# Tuning a nanobody against a heavy-metal-associated domain

The target, from a heavy-metal-associated domain-containing protein of a Chloroflexota bacterium: MATEITLEVPAVHCDSCVKTITRTLQALPTVVIADADPLTKLVRLEFEESAVSIGDIREALDEVGFSAED

The starting nanobody: DVQLVESGGGLVQAGGSLRVSCAASGRTSSIKTHGWFRQAPGKEREFVAAINTVYDRTYYADSVKGRFTISRDSAKNTVYLQMNSLKPEDTAVYYCAADDISLLGRYDRPGMYDYWGQGTQVTVSS

Folding the sequences together gives this model.
């Protein structure tokens, strides 16, 4: 079953940021970005916990400078 | 890199139909989203339609929904926009766009697309 979460990513300011986040996260197994909004700073995504952890997702964001808040 | 070339534009009477094409070349296997945008004189570029090739999903602006159909021929690396029931307000330069990201949202934003064609003029006379 896919898990859906919403992360707050304060550094997102524009479409280019959204593209970087989308490319970064969709390179992980099973991860699909359902929505990302540079105005609200919210990133909604889906993934299979059997294939990837929330920790992996957060680490991938950290590596490209788009850390998610708790 | 990816190059996009639009064709098929022209002059058509109101109520008529026209199909425009977008031929892609270069590293086309990396393209996961195609879009059509249009720009009338003195107006900003506006979203028309998009297709996500990973999930085979199509999206349309409200102003064209039910009249326009986006489709893809993967063997020819070509995306089409079938435009029916054309109105004078559909007059614009139509631009093909593409990106290597599978977009399920924000596909209506020009800034989400890295690759653009030069445009093809569509003119609808009353």
């Amino acid at each position: 079953m896919a898990t859906e979460i919403t992360l707050e990513v304060p550094a997102v300011h524009c479409d280019s940021c959204v593209k970087t986040i989308t490319r970064t996260l969709q390179a992980l197994p099973t991860v699909v970005i359902a929505d990302a909004d540079p105005l609200t700073k919210l990133v909604r995504l889906e993934f299979e916990e059997s294939a990837v952890s929330i920790g992996d997702i957060r680490e991938a964001l950290d590596e490209v400078g788009f850390s998610a808040e708790d | 890199d990816v190059q996009l070339v639009e064709s098929g534009g022209g002059l058509v009477q109101a109520g008529g139909s026209l199909r425009v094409s977008c031929a892609a070349s270069g590293r086309t296997s990396s393209i996961k989203t195609h879009g059509w945008f249009r720009q009338a004189p003195g107006k900003e570029r506006e979203f028309v339609a998009a297709i996500n090739t990973v999930y085979d999903r199509t999206y349309y602006a409200d102003s064209v929904k039910g009249r326009f159909t986006i489709s893809r021929d993967s063997a020819k690396n070509t995306v089409y926009l079938q435009m029916n029931s054309l109105k004078p307000e559909d007059t614009a330069v139509y631009y093909c766009a593409a990106d290597d990201i599978s977009l399920l949202g924000r596909y209506d934003r020009p800034g989400m697309y890295d690759y653009w064609g030069q445009g093809t003029q569509v003119t609808v006379s009353s």

The site spans a helical stretch of the target (D15, V18, K19, T22, R23, Q26), strand residues V32 to D37, and loop residue P38. The binder meets it mainly through its CDR3 loop. Numbering is sequential along each chain and follows no antibody scheme.

Every structure here is computed, and every verdict on binding is inferred from those structures without measurement. Each mutant is built on and compared with the incumbent, the best design so far.

## 1. Position 112

Problem: The binder's M112, in CDR3, rests against target D15, V18 and K19, and makes a backbone hydrogen bond with K19. Would M to Y at position 112 make predicted binding worse or better?

Solution: Worse. The mutant has no dependable modelled pose. Flexible methionine probably molds to this helix in a way a rigid ring cannot.

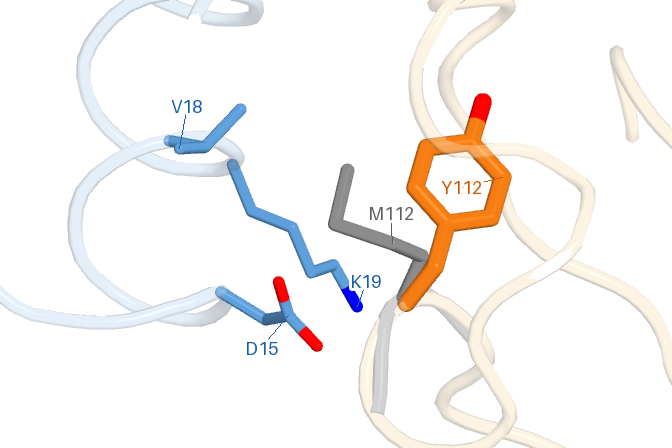
M to Y at position 112, overlaid on the earlier design's pose near D15, V18 and K19, with the old side chain gray, the new one orange and target residues blue. The close-ups each come from a single predicted structure, whose polar contacts are dashed; a bond that most other predictions lack is treated as absent in the text.

## 2. Positions 55 and 114

Problem: The binder's Y55, in CDR2, grazes target V32, while D114, in CDR3, forms a salt bridge with target K19. What are Y to N at position 55 and D to E at position 114 likely to do to predicted binding?

Solution: Likely diminish it. No convincing pose emerges, although glutamate keeps the charge. Either substitution could be responsible.

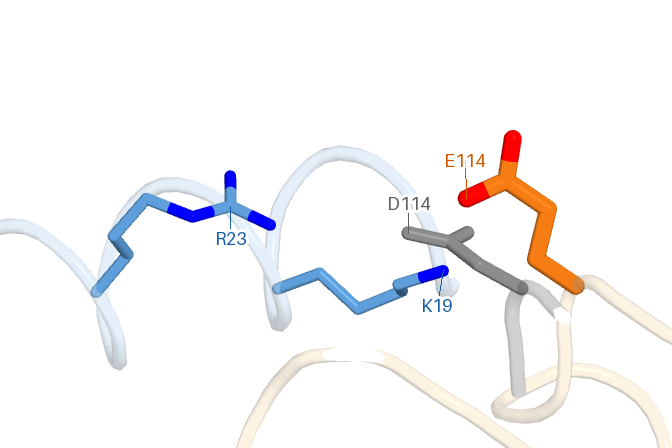
D to E at position 114, near target K19 and R23.

## 3. Positions 106 and 111

Problem: In CDR3, R106 pairs with target D15 and leans on V18 and P38, while G111 brushes D15 and K19. Do R to Y at position 106 and G to Y at position 111 hurt or help modelled binding?

Solution: They hurt, leaving the binder's placement uncertain. Lost charge and added bulk are both plausible causes.

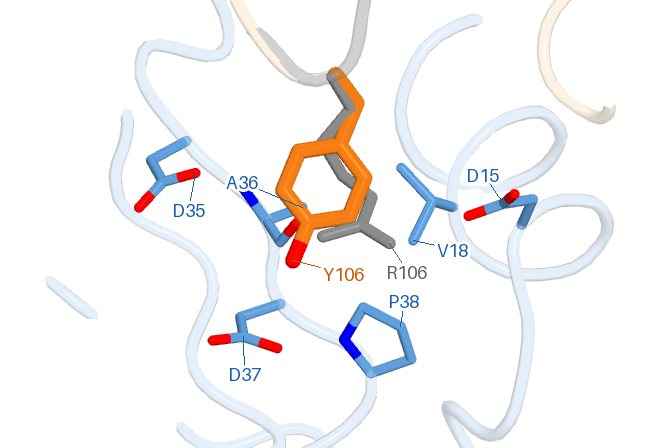
R to Y at position 106, overlaid on the earlier design's pose near target D15, V18 and P38.

## 4. Position 114

Problem: The binder's D114 pairs with target K19. Is it correct that a mutant with D to G at position 114 outperforms the incumbent in predicted binding?

Solution: Incorrect; the two are about on par, and the incumbent stays. Glycine only skims K19, so this salt bridge seems dispensable here, perhaps because the binder's D99 also pairs with that lysine.

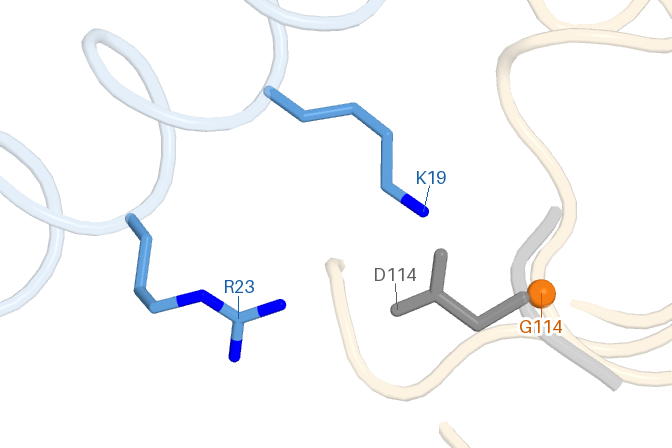
D to G at position 114, near target K19 and R23.

## 5. Position 111

Problem: The binder's G111 lightly touches target D15 and K19. Would G to F at position 111 give a stronger or weaker predicted binder?

Solution: Weaker, it seems, with no reliable pose. An aromatic ring probably lacks room beside D15, which may also bear on mutant 3.

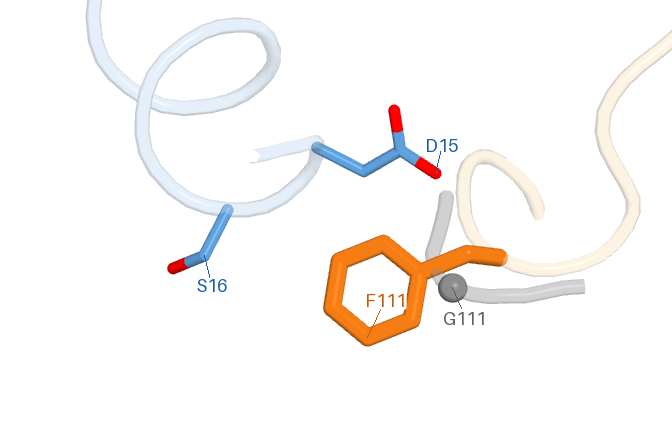
G to F at position 111, near target D15 and S16.

## 6. Positions 101 and 105

Problem: In CDR3, I101 lies against target K19, T22 and R23, while G105 has no lasting contact. Would I to L at position 101 and G to S at position 105 make computed binding worse or better?

Solution: Better, and both enter the incumbent. L101 keeps the same partners. S105 hydrogen-bonds to the target's A34 backbone and to D35, against which it also nestles. This new hold on the strand is a plausible cause, though neither substitution is tested alone.

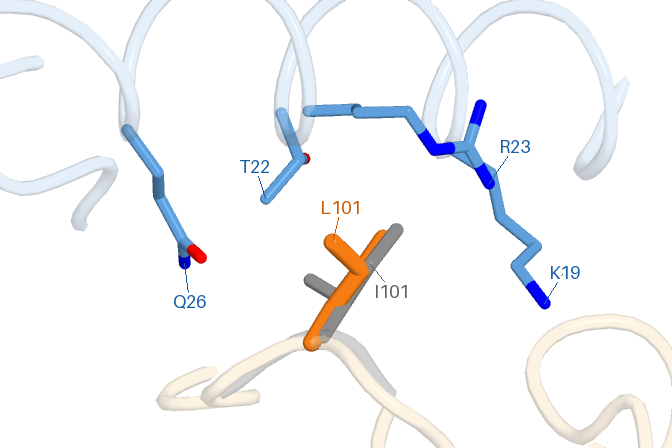
I to L at position 101, near target K19, T22, R23 and Q26.

## 7. Positions 55 and 114

Problem: The binder's Y55 grazes target V32, and D114 pairs with K19. What are Y to I at position 55 and D to F at position 114 likely to do to modelled binding?

Solution: Likely diminish it, and no trustworthy pose results. Since glycine is tolerated at 114, lost charge alone is a poor explanation. Mutants 2 and 7 both remove Y55 and enlarge residue 114, and either could matter.

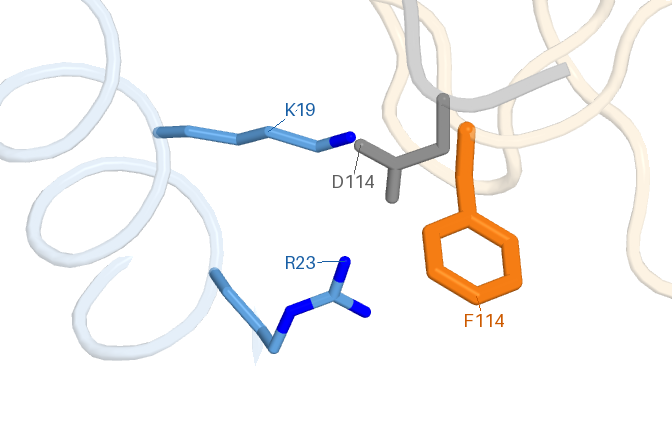
D to F at position 114, near target K19 and R23.

## 8. Positions 32 and 111

Problem: The binder's K32, in CDR1, makes no regular contact, and G111 brushes target D15 and K19. Do K to F at position 32 and G to S at position 111 hurt or help predicted binding?

Solution: They help, and both carry forward. S111 sits against D15 and hydrogen-bonds to it, while the binder's D100 regains the salt bridge to R23 seen at the start. A small hydroxyl side chain seems to suit the carboxylate. F32 has no regular contact either, but an indirect contribution remains possible.

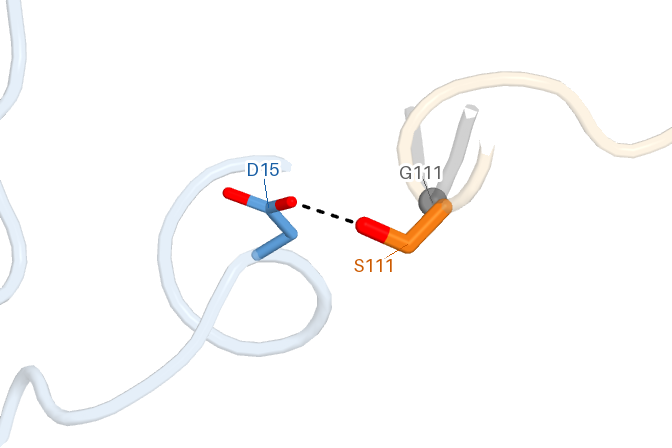
G to S at position 111, near target D15.

## 9. Position 99

Problem: The binder's D99, in CDR3, forms a salt bridge with target K19. Is it correct that D to I at position 99 beats the incumbent in predicted binding?

Solution: Correct, and this mutant becomes the incumbent. I99 lies against K19, whose backbone-mediated hydrogen bond with the binder shifts from M112 to S111, and D114 gains a salt bridge with R23. Lysine has a long hydrocarbon stem, so covering it may be worth more than offering another acid.

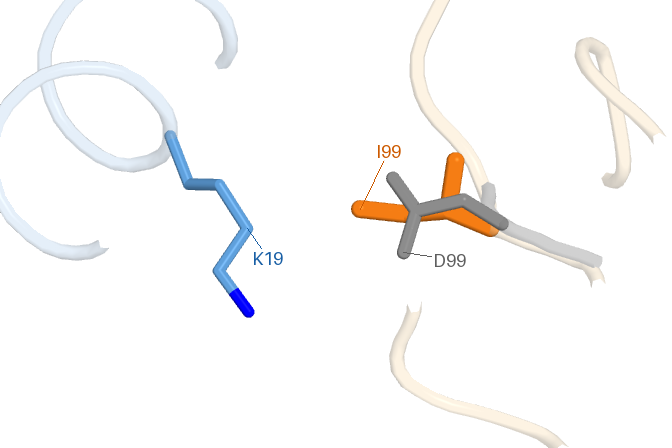
D to I at position 99, near target K19.

## 10. Position 109

Problem: In the incumbent, CDR3's R109 presses against target D15 and forms a salt bridge with it. Would R to G at position 109 give a stronger or weaker predicted binder?

Solution: Much weaker, it seems. G109 has no sustained contact. The arginine's charge and reach probably secure this end of the site, and glycine may also loosen the loop.

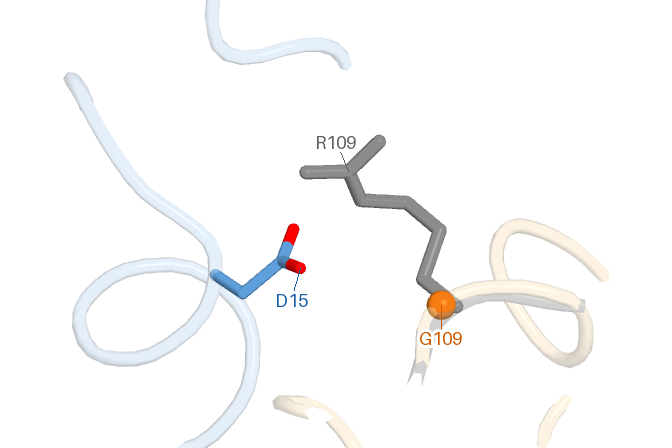
R to G at position 109, near target D15.

## 11. Positions 105 and 106

Problem: The binder's S105 touches and hydrogen-bonds to target D35, while R106 engages D15, V18 and P38. Would S to T at position 105 and R to S at position 106 make modelled binding worse or better?

Solution: Far worse. T105 hydrogen-bonds to D35 and the A34 backbone, but S106 loses hold of the target. The missing arginine is the likelier cause, though the paired substitutions leave that unproven.

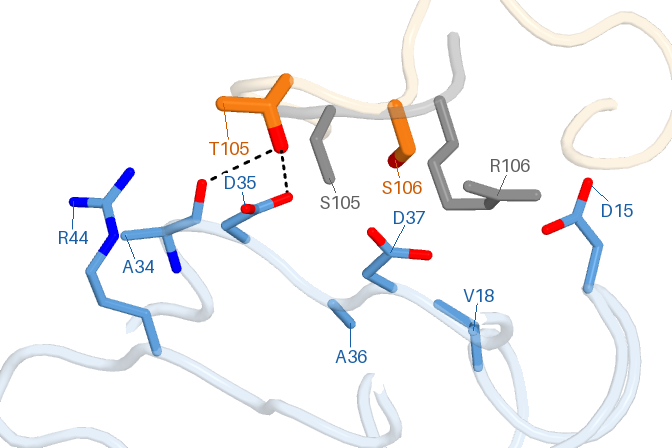
S to T at position 105 and R to S at position 106, near target D15, V18, A34 and D35.

## 12. Positions 100 and 111

Problem: In CDR3, D100 pairs with target R23, and S111 hydrogen-bonds to D15 and, through backbone, K19. What are D to E at position 100 and S to R at position 111 likely to do to computed binding?

Solution: Likely diminish it sharply. E100 merely grazes Q26, and R111 only skims D15 and K19. The binder's M112 leaves V18, and D114 loses R23. Suitable charges apparently cannot make up for side chains too long for the site, although the blame cannot be divided.

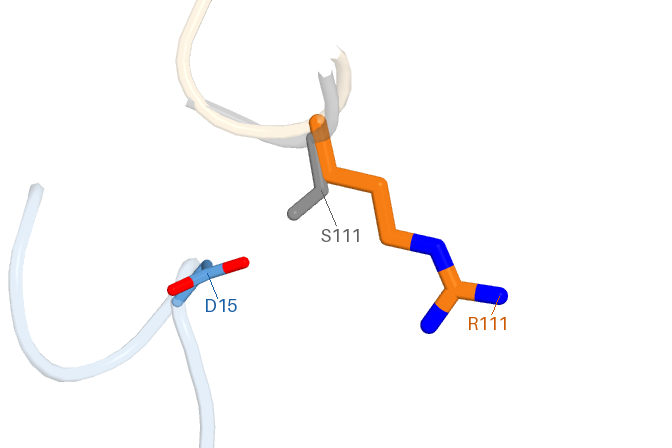
S to R at position 111, near target D15.

## 13. Position 102

Problem: The binder's S102, in CDR3, hydrogen-bonds through its backbone to target Q26. Does S to A at position 102 hurt or help predicted binding?

Solution: It hurts. A102 keeps that bond, so the contacts do not explain the decline.

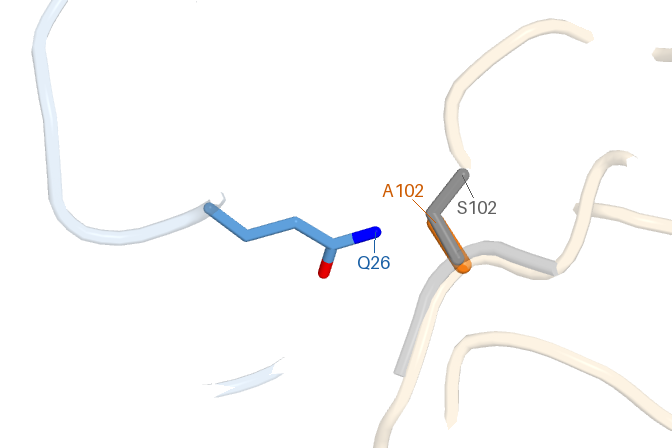
S to A at position 102, near target Q26.

## 14. Positions 100 and 101

Problem: The binder's D100 pairs with target R23, and L101 covers K19, T22 and R23. Is it correct that D to E at position 100 with L to D at position 101 outperforms the incumbent in predicted binding?

Solution: Incorrect; it falls far short and finds no credible pose. Despite the positive charges nearby, aspartate probably cannot replace leucine's nonpolar cover. E100 may contribute too.

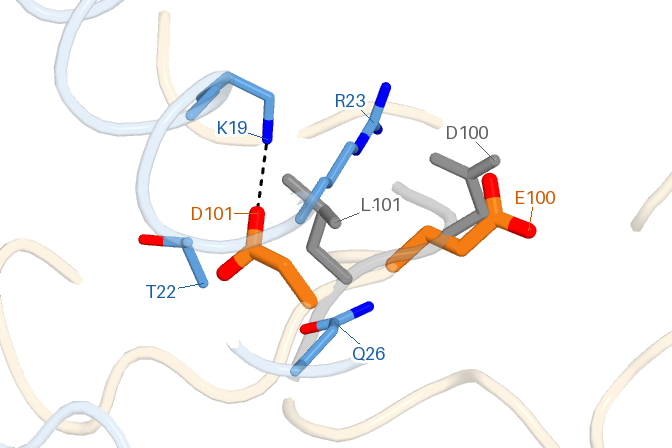
D to E at position 100 and L to D at position 101, near target K19, T22, R23 and Q26.

## 15. Position 105

Problem: The binder's S105 hydrogen-bonds to target D35 and rests against it. Would S to P at position 105 give a stronger or weaker predicted binder?

Solution: Much weaker, it seems. P105 touches V18, I33, D35 and A36, and the binder's L103 reaches V32. But the hydrogen bond disappears and L101 leaves K19. Proline cannot donate a hydrogen bond and probably reshapes the loop, at a cost the wider contact does not repay.

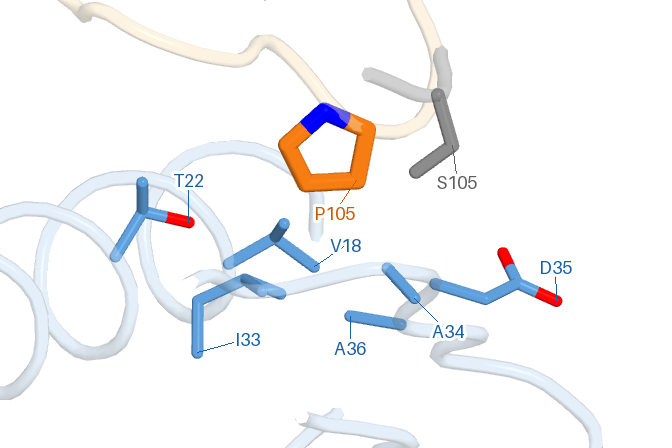
S to P at position 105, near target V18, I33, D35 and A36.

## 16. Position 101

Problem: The binder's L101 lies across target K19, T22 and R23. Would L to H at position 101 make computed binding worse or better?

Solution: Far worse. H101 keeps K19 and T22 but loses R23, while I99 leaves K19 and R106 leaves V18. The binder's S102, L103 and L104 gain contacts at target V32 and I33. A polar ring seems to fit the helix poorly, shifting the loop toward the strand.

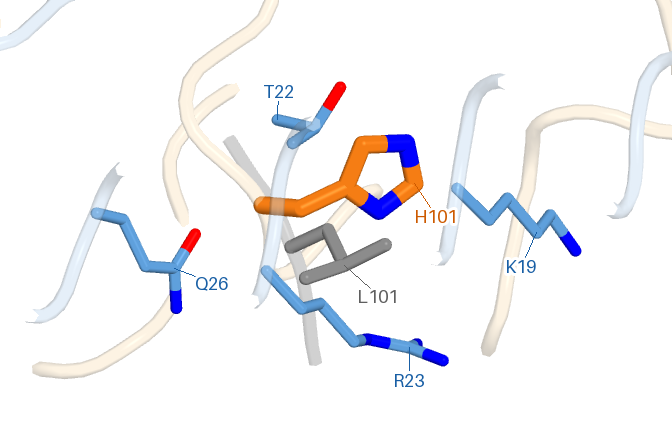
L to H at position 101, near target K19, T22, R23 and Q26.

## 17. Positions 101 and 111

Problem: The binder's L101 covers target K19, T22 and R23, and S111 hydrogen-bonds to D15 and K19. What are L to V at position 101 and S to E at position 111 likely to do to predicted binding?

Solution: Likely diminish it greatly. V101 no longer reaches K19, and E111 puts a negative charge beside D15. The binder's R106 and M112 leave V18, and R109 stops pressing on D15, while F32 and D100 meet Q26 and L104 meets A34. Repulsion and shorter reach may both displace the loop.

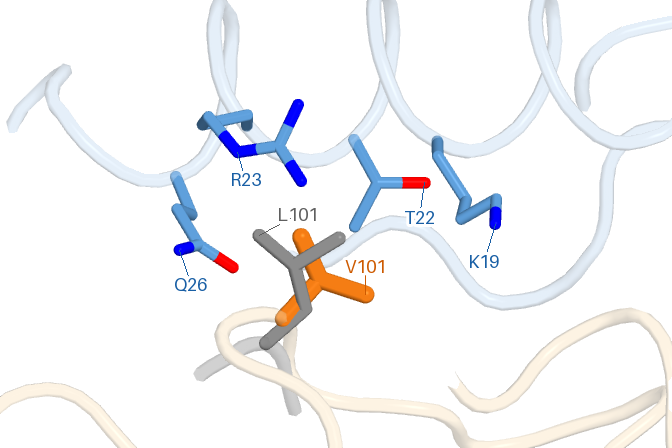
L to V at position 101, near target K19, T22, R23 and Q26.

## What this target wants

The best design overall is mutant 9, which carries F32, I99, L101, S105 and S111. It is predicted to bind far better than the starting nanobody, and its interface is modelled with moderate confidence.

Its sequence: DVQLVESGGGLVQAGGSLRVSCAASGRTSSIFTHGWFRQAPGKEREFVAAINTVYDRTYYADSVKGRFTISRDSAKNTVYLQMNSLKPEDTAVYYCAAIDLSLLSRYDRPSMYDYWGQGTQVTVSS

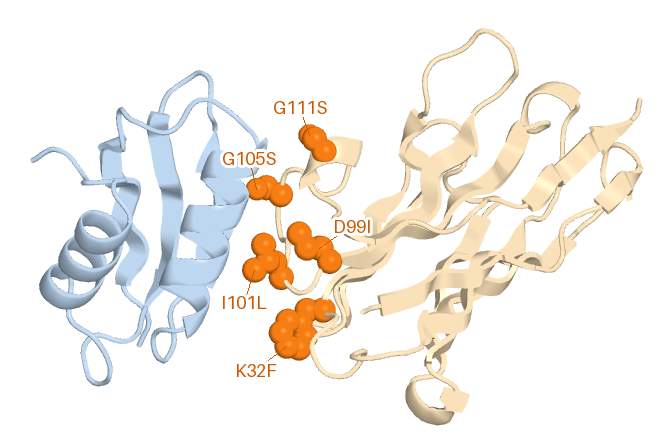
The whole final complex, with the target pale blue, the binder pale orange and side chains that differ from the start as orange spheres.

The predictions favor a CDR3 that surrounds target D15 with arginines at 106 and 109 and a small hydrogen-bonding serine at 111. Along the helix, they favor nonpolar side chains: isoleucine at 99 against K19, leucine at 101 across K19, T22 and R23, and flexible methionine at 112 over D15, V18 and K19.

Short acids at 100 and 114 complement the target's basic residues, although the one at 114 appears dispensable in the starting design. Serine is favored at 105, facing D35, and at 102, beside Q26. Y55, which ends up against V32, is worth keeping, though it is never changed alone.

The predictions argue against large side chains at 111, tyrosine at 112, proline at 105, polar replacements at 101 and removal of either arginine. Lengthening the acid at 100 is also suspect, though tested only alongside other substitutions. On this surface, a side chain's fit appears to matter at least as much as its charge.